# Mutating a nanobody against a Luteimonas DUF7079 protein

Target, a DUF7079 family protein from unclassified Luteimonas: MPPSNKASPVQPSVEPKRLQLWQALSALFLDTEIDDGAIAAIARVVRDTSYSADEVHRALWGEVYPVLAPNLRSVAGNWSGWSDAWLLVHLRVHIGAVPTPRGRVAAAIVHDWTRVAAHLPPEFA

Starting nanobody binder, numbered sequentially along the chain: EVQLVESGGGLVQTGDSLRLSCAASGSTSSIEVMAWFRQAPGKQRELVARVTIDPSEYYADFAKVRFTISRDTAKQTVYLQMSSLRPEDTAVYYCAVSKKFKLYWGQGTQVTVSS

A model of the two together, with the target as the first chain:
Amino acid sequence: MPPSNKASPVQPSVEPKRLQLWQALSALFLDTEIDDGAIAAIARVVRDTSYSADEVHRALWGEVYPVLAPNLRSVAGNWSGWSDAWLLVHLRVHIGAVPTPRGRVAAAIVHDWTRVAAHLPPEFA
Amino acid sequence: EVQLVESGGGLVQTGDSLRLSCAASGSTSSIEVMAWFRQAPGKQRELVARVTIDPSEYYADFAKVRFTISRDTAKQTVYLQMSSLRPEDTAVYYCAVSKKFKLYWGQGTQVTVSS
Repeated sequence: MPPSNKASPVQPSVEPKRLQLWQALSALFLDTEIDDGAIAAIARVVRDTSYSADEVHRALWGEVYPVLAPNLRSVAGNWSGWSDAWLLVHLRVHIGAVPTPRGRVAAAIVHDWTRVAAHLPPEFA
Repeated sequence: EVQLVESGGGLVQTGDSLRLSCAASGSTSSIEVMAWFRQAPGKQRELVARVTIDPSEYYADFAKVRFTISRDTAKQTVYLQMSSLRPEDTAVYYCAVSKKFKLYWGQGTQVTVSS
């Protein structure tokens, strides 16, 4: 039974494939330029995890973005990535609707996500 | 630099309770998350539970009912209260704390649950 997000301090469990999705999406937040090879690699992981477009949207904007967006606002940000253990202790599964954020960092993520989605079925765009 | 000292492990019987403690020292003012992981022989290290500063708790499925994580901010100490222990909970339990991009790890404390 999943925990309620209304008043519960307990977060839903993290499946191994959700961690794989988080790792792939985290690459969009590295303090470095993302080349076409890296974009294609992200898309392969998204396909391999078999999450729906709605769930990937929720993972990107509700789970990864709130934690990792500050890295793109920092001068001395992480450019080499995050360990599985680090992601597990920092990210939380989000339940519910997630609006796409506004602002310069969000726009940059939308740009790179559009490049990823070009490798995926149209509903991921 | 952060140093972690775990305590409270040991040999117990099925159904017993055990409380693990992990005290953080050194540069502790910017610790973001405190967590417990475990590693059974031949298996990968897995997250048991974590607690953030604001606070927010997460438990793996196997831990949701039987284990409780808590934090004493004044002592910079994290606890794992384990109840209704089973032989499958046998593992080395590791304390971890997050500071910026990095996790710091304790040396681990052995928990052995006999049938």

All structures and outcomes here are computational predictions, not measurements.

## V33S/R50Q/F101Y

True or false: relative to the starting binder, V33S/R50Q/F101Y is predicted to favor binding?

Result: False; predicted binding is far worse. Originally, binder V33 rests against target V89 and H90, binder R50 hydrogen-bonds to the target V89 backbone, and binder F101 meets target N78. The candidate has no reliable bound structure, and no single mutation can be blamed.

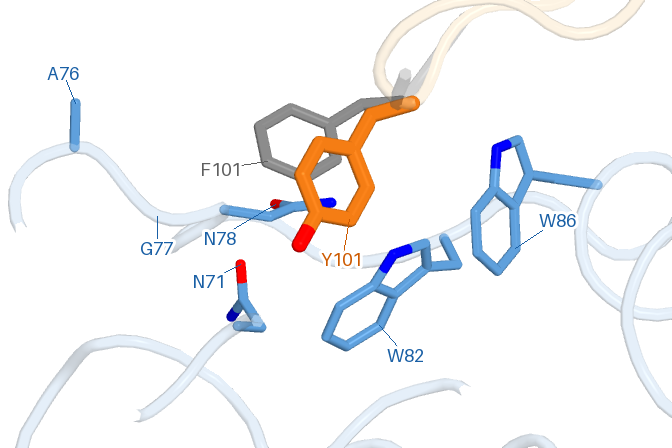
Binder F101Y is overlaid on the earlier pose near target N78, W82 and W86, with the old side chain gray, the new one orange and target residues blue. Only one of the repeated predictions is pictured each time, with dashes for its possible hydrogen bonds; the text follows the consensus of the predictions, so the two can differ.

## Y58F

Gain, loss or no change from Y58F?

Result: No change is predicted, so the starting binder remains the current lead. Its CDR2 residue Y58 lies against target Q11, S13 and V14 and hydrogen-bonds to the V14 backbone. Phenylalanine, lacking the hydroxyl, keeps only the S13 contact as the pose shifts, suggesting that the bond is dispensable.

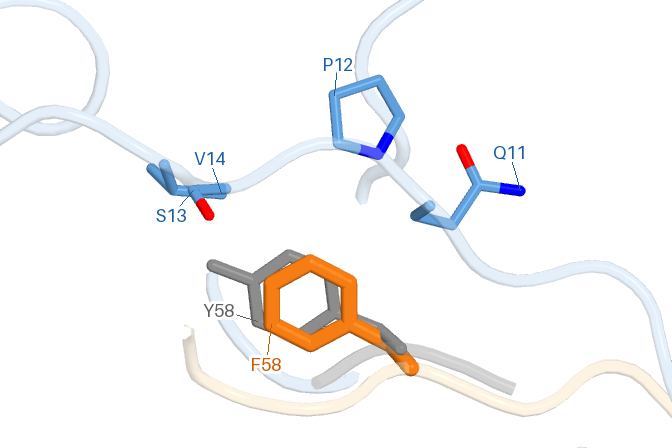
Binder Y58F is shown with target Q11 through V14.

## R50T/Y58R/F101D

Is the R50T/Y58R/F101D candidate's predicted binding stronger or weaker?

Result: Weaker. Binder R50 and Y58, both hydrogen-bonded to target backbone, are replaced, and the ring against target N78 becomes a carboxylate. No dependable pose emerges to show which change matters.

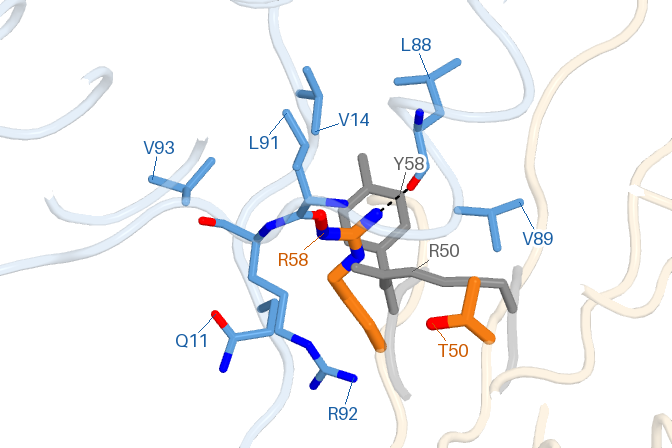
Binder Y58R and R50T appear with target Q11, V14, V89 and R92.

## E57L

What does E57L do to the interaction with the target?

Result: It tightens the predicted interaction, making this the current lead. Binder E57 only grazes target P9, V10 and Q11, whereas L57 forms a backbone-to-backbone hydrogen bond with Q11. Leucine may suit the nonpolar proline and valine better than a charged glutamate does, letting the backbones pair.

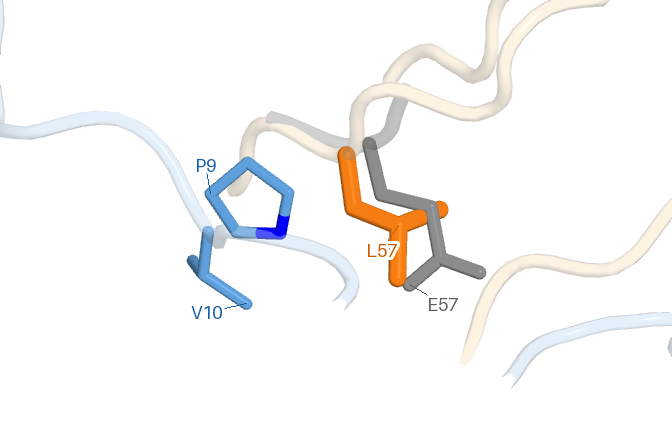
Binder E57L is shown beside target P9 and V10.

## S56T

Does S56T leave predicted binding better or worse than the current lead's?

Result: Far worse. Binder S56 lightly touches target Q11 and R92, and with threonine the binder cannot be placed reliably. Such faint contacts do not explain the cost of one added methyl group.

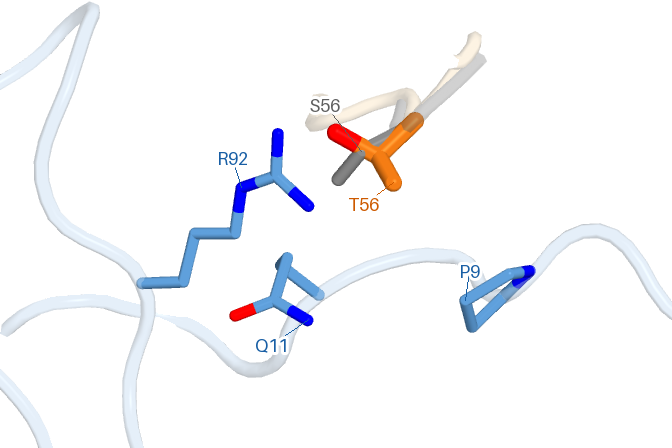
Binder S56T is overlaid on the earlier pose near target P9, Q11 and R92.

## E32L/R50Y/Y58H

True or false: E32L/R50Y/Y58H is expected to improve on the current lead?

Result: False; predicted binding falls sharply. Binder E32 only brushes target H90, but binder R50 and Y58 hydrogen-bond to the target backbone at V89 and V14, respectively. Disturbing those bonds may contribute, though the new pose is uncertain.

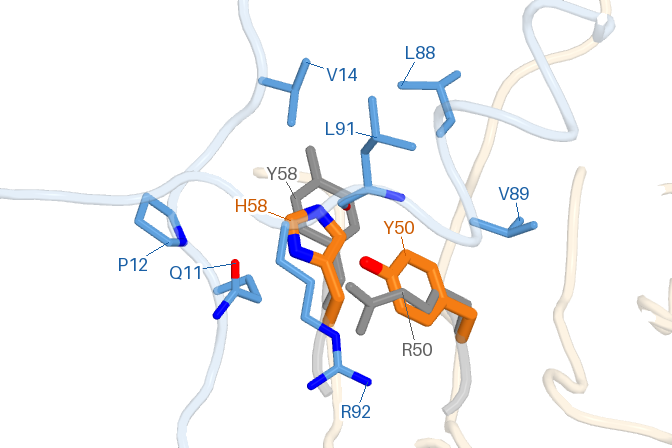
Binder R50Y and Y58H are overlaid on the earlier pose near target Q11, V14, V89 and R92.

## S56D

Is a gain, a loss or no change predicted from S56D?

Result: No change, and the mutation is not kept. Where the binder's serine makes slight contact, aspartate lies against target R92 and forms a salt bridge. The cost of pulling water away from the charges may cancel the benefit.

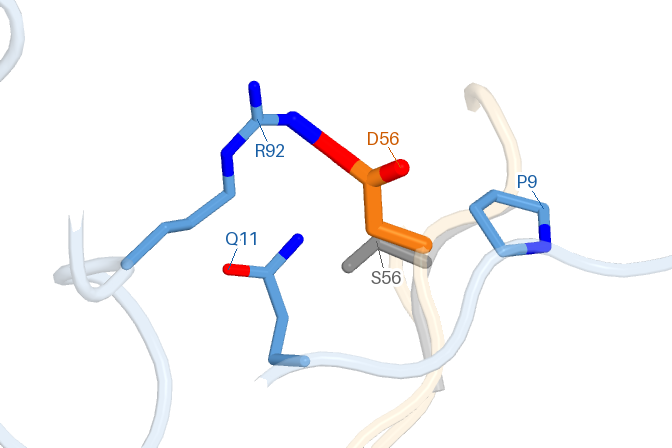
Binder S56D appears with target P9, Q11 and R92.

## Y58N

Which word fits the Y58N candidate's predicted binding: stronger or weaker?

Result: Weaker, by a wide margin. A short polar amide replaces the binder ring that covers target Q11, S13 and V14. No trustworthy pose results, so the contacts leave the cause open.

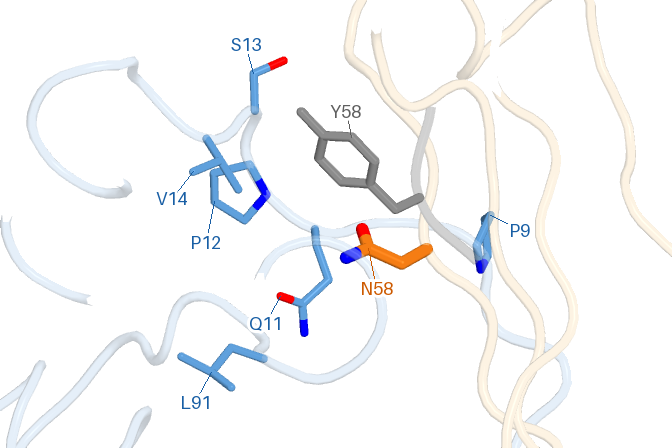
Binder Y58N is shown with target P9, Q11 through V14, and L91.

## D54E

What is D54E expected to do to the interaction?

Result: Nothing notable; the predicted interaction holds, and the current lead keeps D54. Either acidic binder residue forms a salt bridge with target R92, whose flexible side chain perhaps accommodates the extra length.

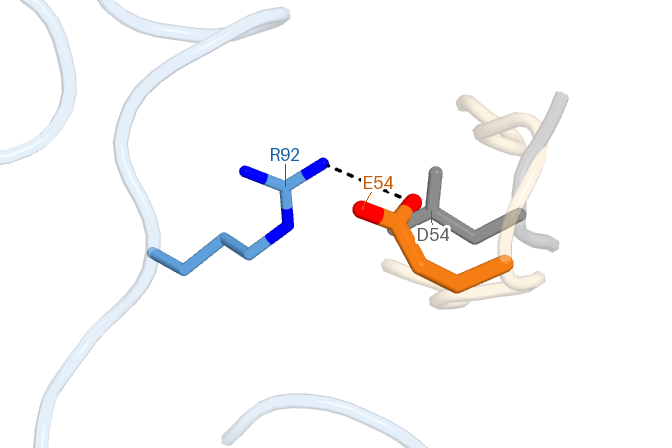
Binder D54E appears beside target R92.

## T52Q

Is T52Q predicted to bind better or worse than the current lead?

Result: Worse. Binder T52 hydrogen-bonds to target R92, while the longer glutamine bonds to the target H90 backbone instead. Binder E32 also settles against target H90, and binder R50 gains a bond to the target L88 backbone. These additions apparently fail to make up for losing threonine's fit at R92.

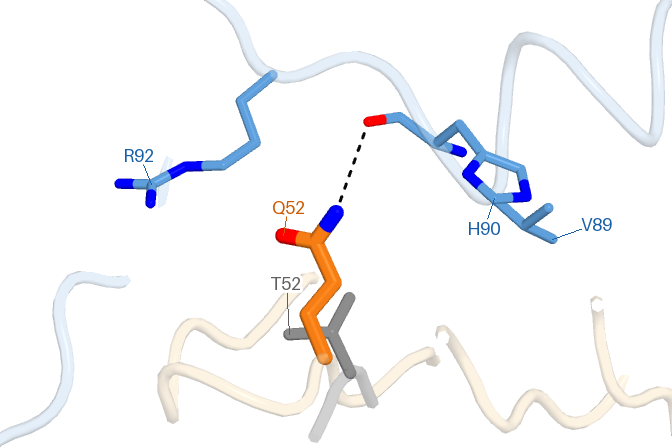
Binder T52Q is shown with target V89, H90 and R92.

## E32D/Y58G/S98R

True or false: relative to the current lead, E32D/Y58G/S98R would favor binding?

Result: False; it is predicted to disfavor binding greatly. Binder E32 skims target H90, binder S98 nestles against it with a hydrogen bond, and binder Y58 lies along target Q11, S13 and V14. Arginine may crowd H90 while glycine removes a side chain, but the pose is unresolved and the effects cannot be separated.

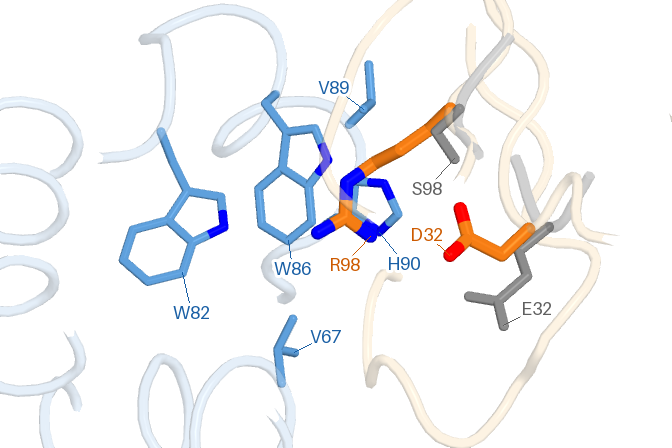
Binder S98R and E32D are overlaid on the earlier pose near target W86, V89 and H90.

## V33P/P55L/Y58L

Gain, loss or no change from V33P/P55L/Y58L?

Result: A large predicted loss. Beforehand, binder V33 contacts target V89 and H90, binder P55 grazes target P3, S4 and S8, and binder Y58 covers target Q11, S13 and V14. Afterward there is no credible pose. Adding one proline and removing another could reshape the loops, but no mutation is isolated.

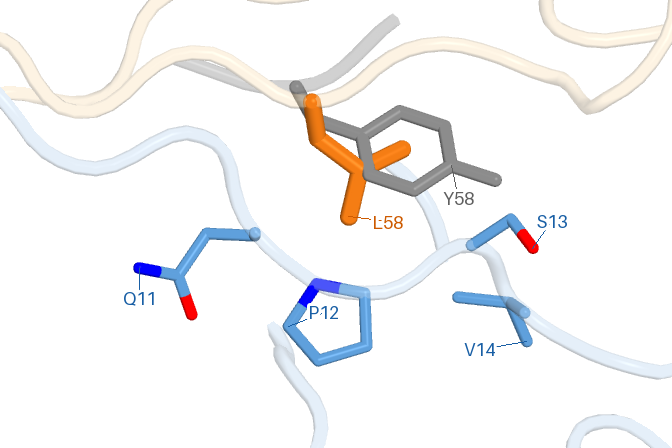
Binder Y58L appears with target Q11 through V14.

## E32A/V33E/S56K

Stronger or weaker: what binding is predicted for E32A/V33E/S56K?

Result: Much weaker. Binder E32 and S56 make only light contacts, while binder V33 sits against target V89 and H90. The candidate would put a charge beside nonpolar V89 and a lysine near the target's positive R92. Either could hurt, though no reliable pose confirms it.

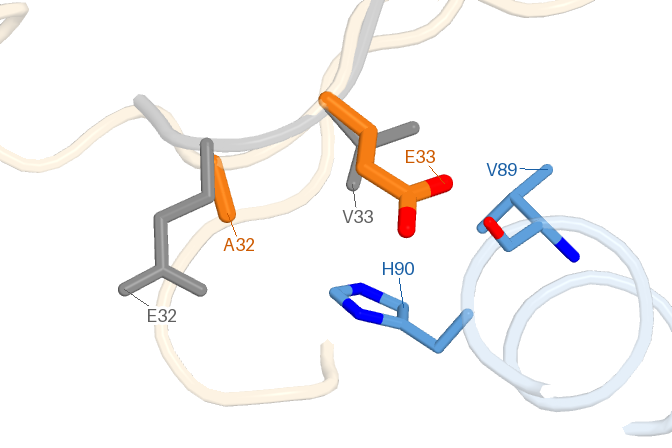
Binder V33E and E32A are overlaid on the earlier pose near target V89 and H90.

## L103Y

Does L103Y leave the binder binding better or worse than the current lead?

Result: Far worse, by prediction. Binder L103, in CDR3, fits against target A85 and W86 on a helix. Tyrosine yields no convincing pose, perhaps because it is too bulky or too polar for this patch.

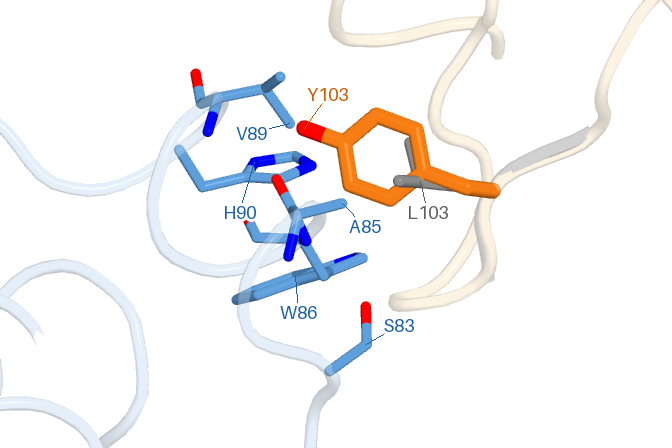
Binder L103Y is overlaid on the earlier pose near target A85, W86 and V89.

## A35W/R50W/T52F

Better or worse: how is A35W/R50W/T52F expected to bind?

Result: Far worse in the prediction. Binder A35 just reaches target V89, binder R50 bonds to that residue's backbone, and binder T52 bonds to target R92. Three large aromatic side chains plausibly overcrowd the area and disrupt those hydrogen bonds; the candidate's placement is uncertain.

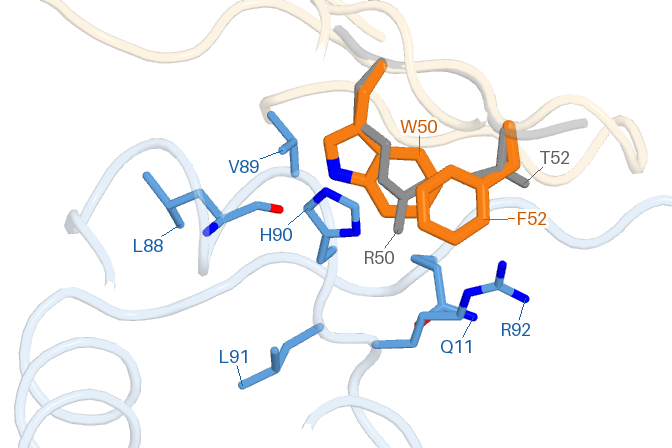
Binder R50W and T52F are overlaid on the earlier pose near target L88 through R92.

## R50Y

True or false: R50Y alone is predicted to favor binding?

Result: False; predicted binding drops steeply. Tyrosine removes a positive charge close to target R92, yet leaves no dependable pose. Binder R50's packing against target V89 and hydrogen bond to its backbone probably outweigh any repulsion.

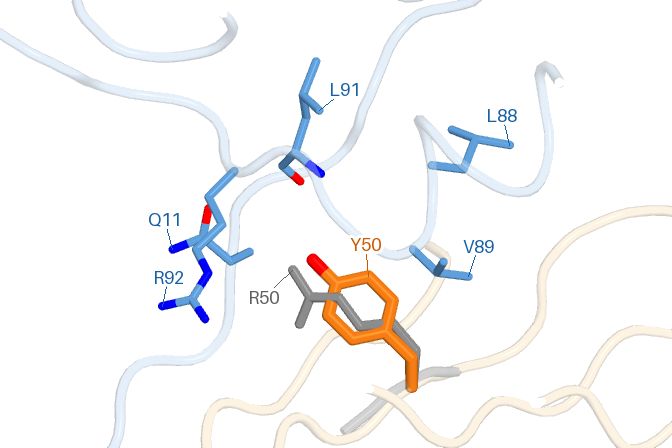
Binder R50Y is overlaid on the earlier pose near target Q11, L88, V89 and R92.

## Y58T

Does Y58T bring a gain, a loss or no change?

Result: A large predicted gain, and it joins E57L in the current lead. Threonine gives up tyrosine's packing and its bond to target V14, only brushing target Q11 and P12. Elsewhere, binder Y59 gains a backbone hydrogen bond to target S13, binder F101 meets target H90, and binder L103 meets target V89. The binder may be seating itself better, but smaller size alone cannot explain it, since asparagine fares so poorly.

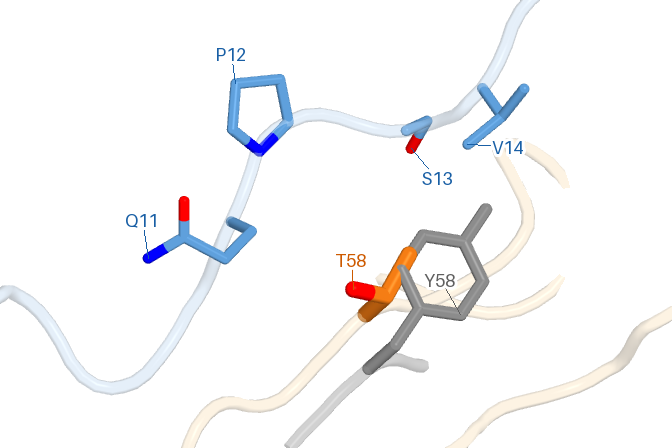
Binder Y58T is shown with target Q11 through V14.

## S56N/T58L/K100Q

Is predicted binding stronger or weaker with S56N/T58L/K100Q?

Result: Stronger, and all three mutations enter the current lead. Binder L58 lies against target Q11, S13 and V14, where threonine makes little contact. Binder N56 trades serine's hydrogen bond to target R92, present after Y58T, for packing against it. Binder position 100 has no lasting contact before or after. Binder R50 gains a bond to the target L88 backbone, while binder L103 loses contact with target H90. Leucine's fuller packing may help, but the credit belongs to the set.

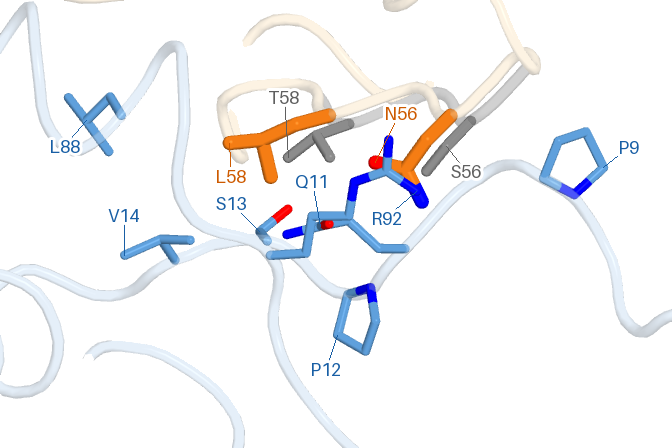
Binder T58L and S56N appear with target Q11, S13, V14 and R92.

## L58G

What does L58G do to the interaction with the target?

Result: It greatly loosens the predicted interaction. Binder L58's packing against target Q11, S13 and V14 dwindles to a faint touch on Q11. Binder R50 also loses its bond to the target L88 backbone, and binder L57 its contact with target P9. Glycine's flexibility and missing side chain may unsettle these neighbors.

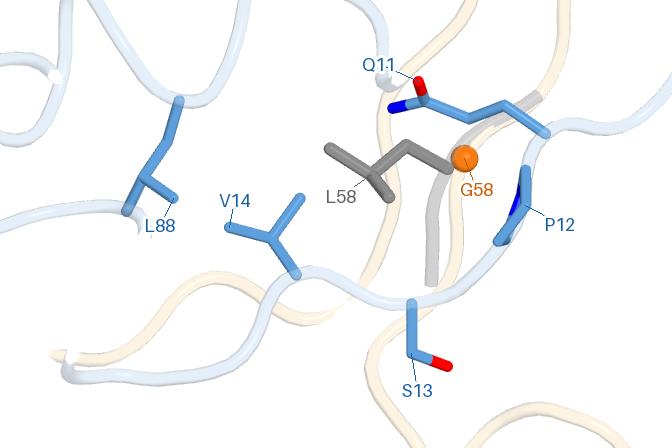
Binder L58G is shown with target Q11 through V14 and L88.

## Which design comes out best?

The best design carries S56N/E57L/Y58L/K100Q relative to the start. Its predicted binding is far better, and its interface is modelled with confidence.

Final binder: EVQLVESGGGLVQTGDSLRLSCAASGSTSSIEVMAWFRQAPGKQRELVARVTIDPNLLYADFAKVRFTISRDTAKQTVYLQMSSLRPEDTAVYYCAVSKQFKLYWGQGTQVTVSS

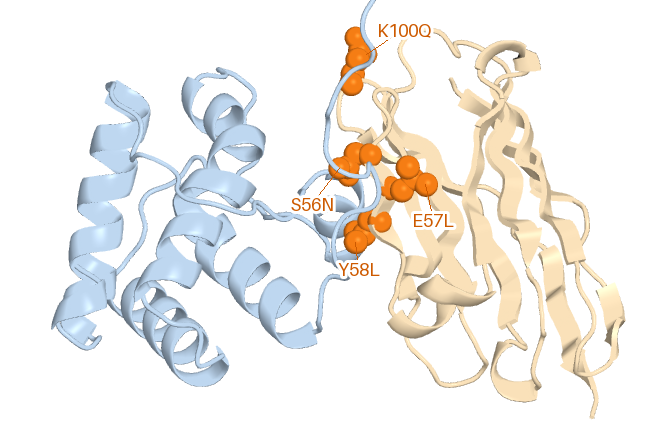
The whole final complex shows the target in pale blue and the binder in pale orange, with side chains that differ from the start as orange spheres.

## What does this target want from a binder?

On the target helix spanning A85 to H90, the predictions favor nonpolar and aromatic side chains: binder V33, F37, L47, F101, L103 and W105. The binder's small polar S98 adds a hydrogen bond to target H90.

Nearby, they favor arginine at binder position 50, which bonds to target Q11 and the backbones of target L88, V89 and L91. Target R92 is best served by threonine at binder position 52 and either acidic residue at 54.

Along target P9 to V14, they favor leucine at binder position 57, where the backbones pair, with binder Y59 and D61 bonding to target S13. Binder position 58 does well with threonine, and better with leucine accompanied by N56 and Q100.

The predictions disfavor binder glycine or asparagine at 58, tyrosine at 50 or 103, threonine at 56 and glutamine at 52. An added salt bridge or hydrogen bond does not by itself ensure better predicted binding.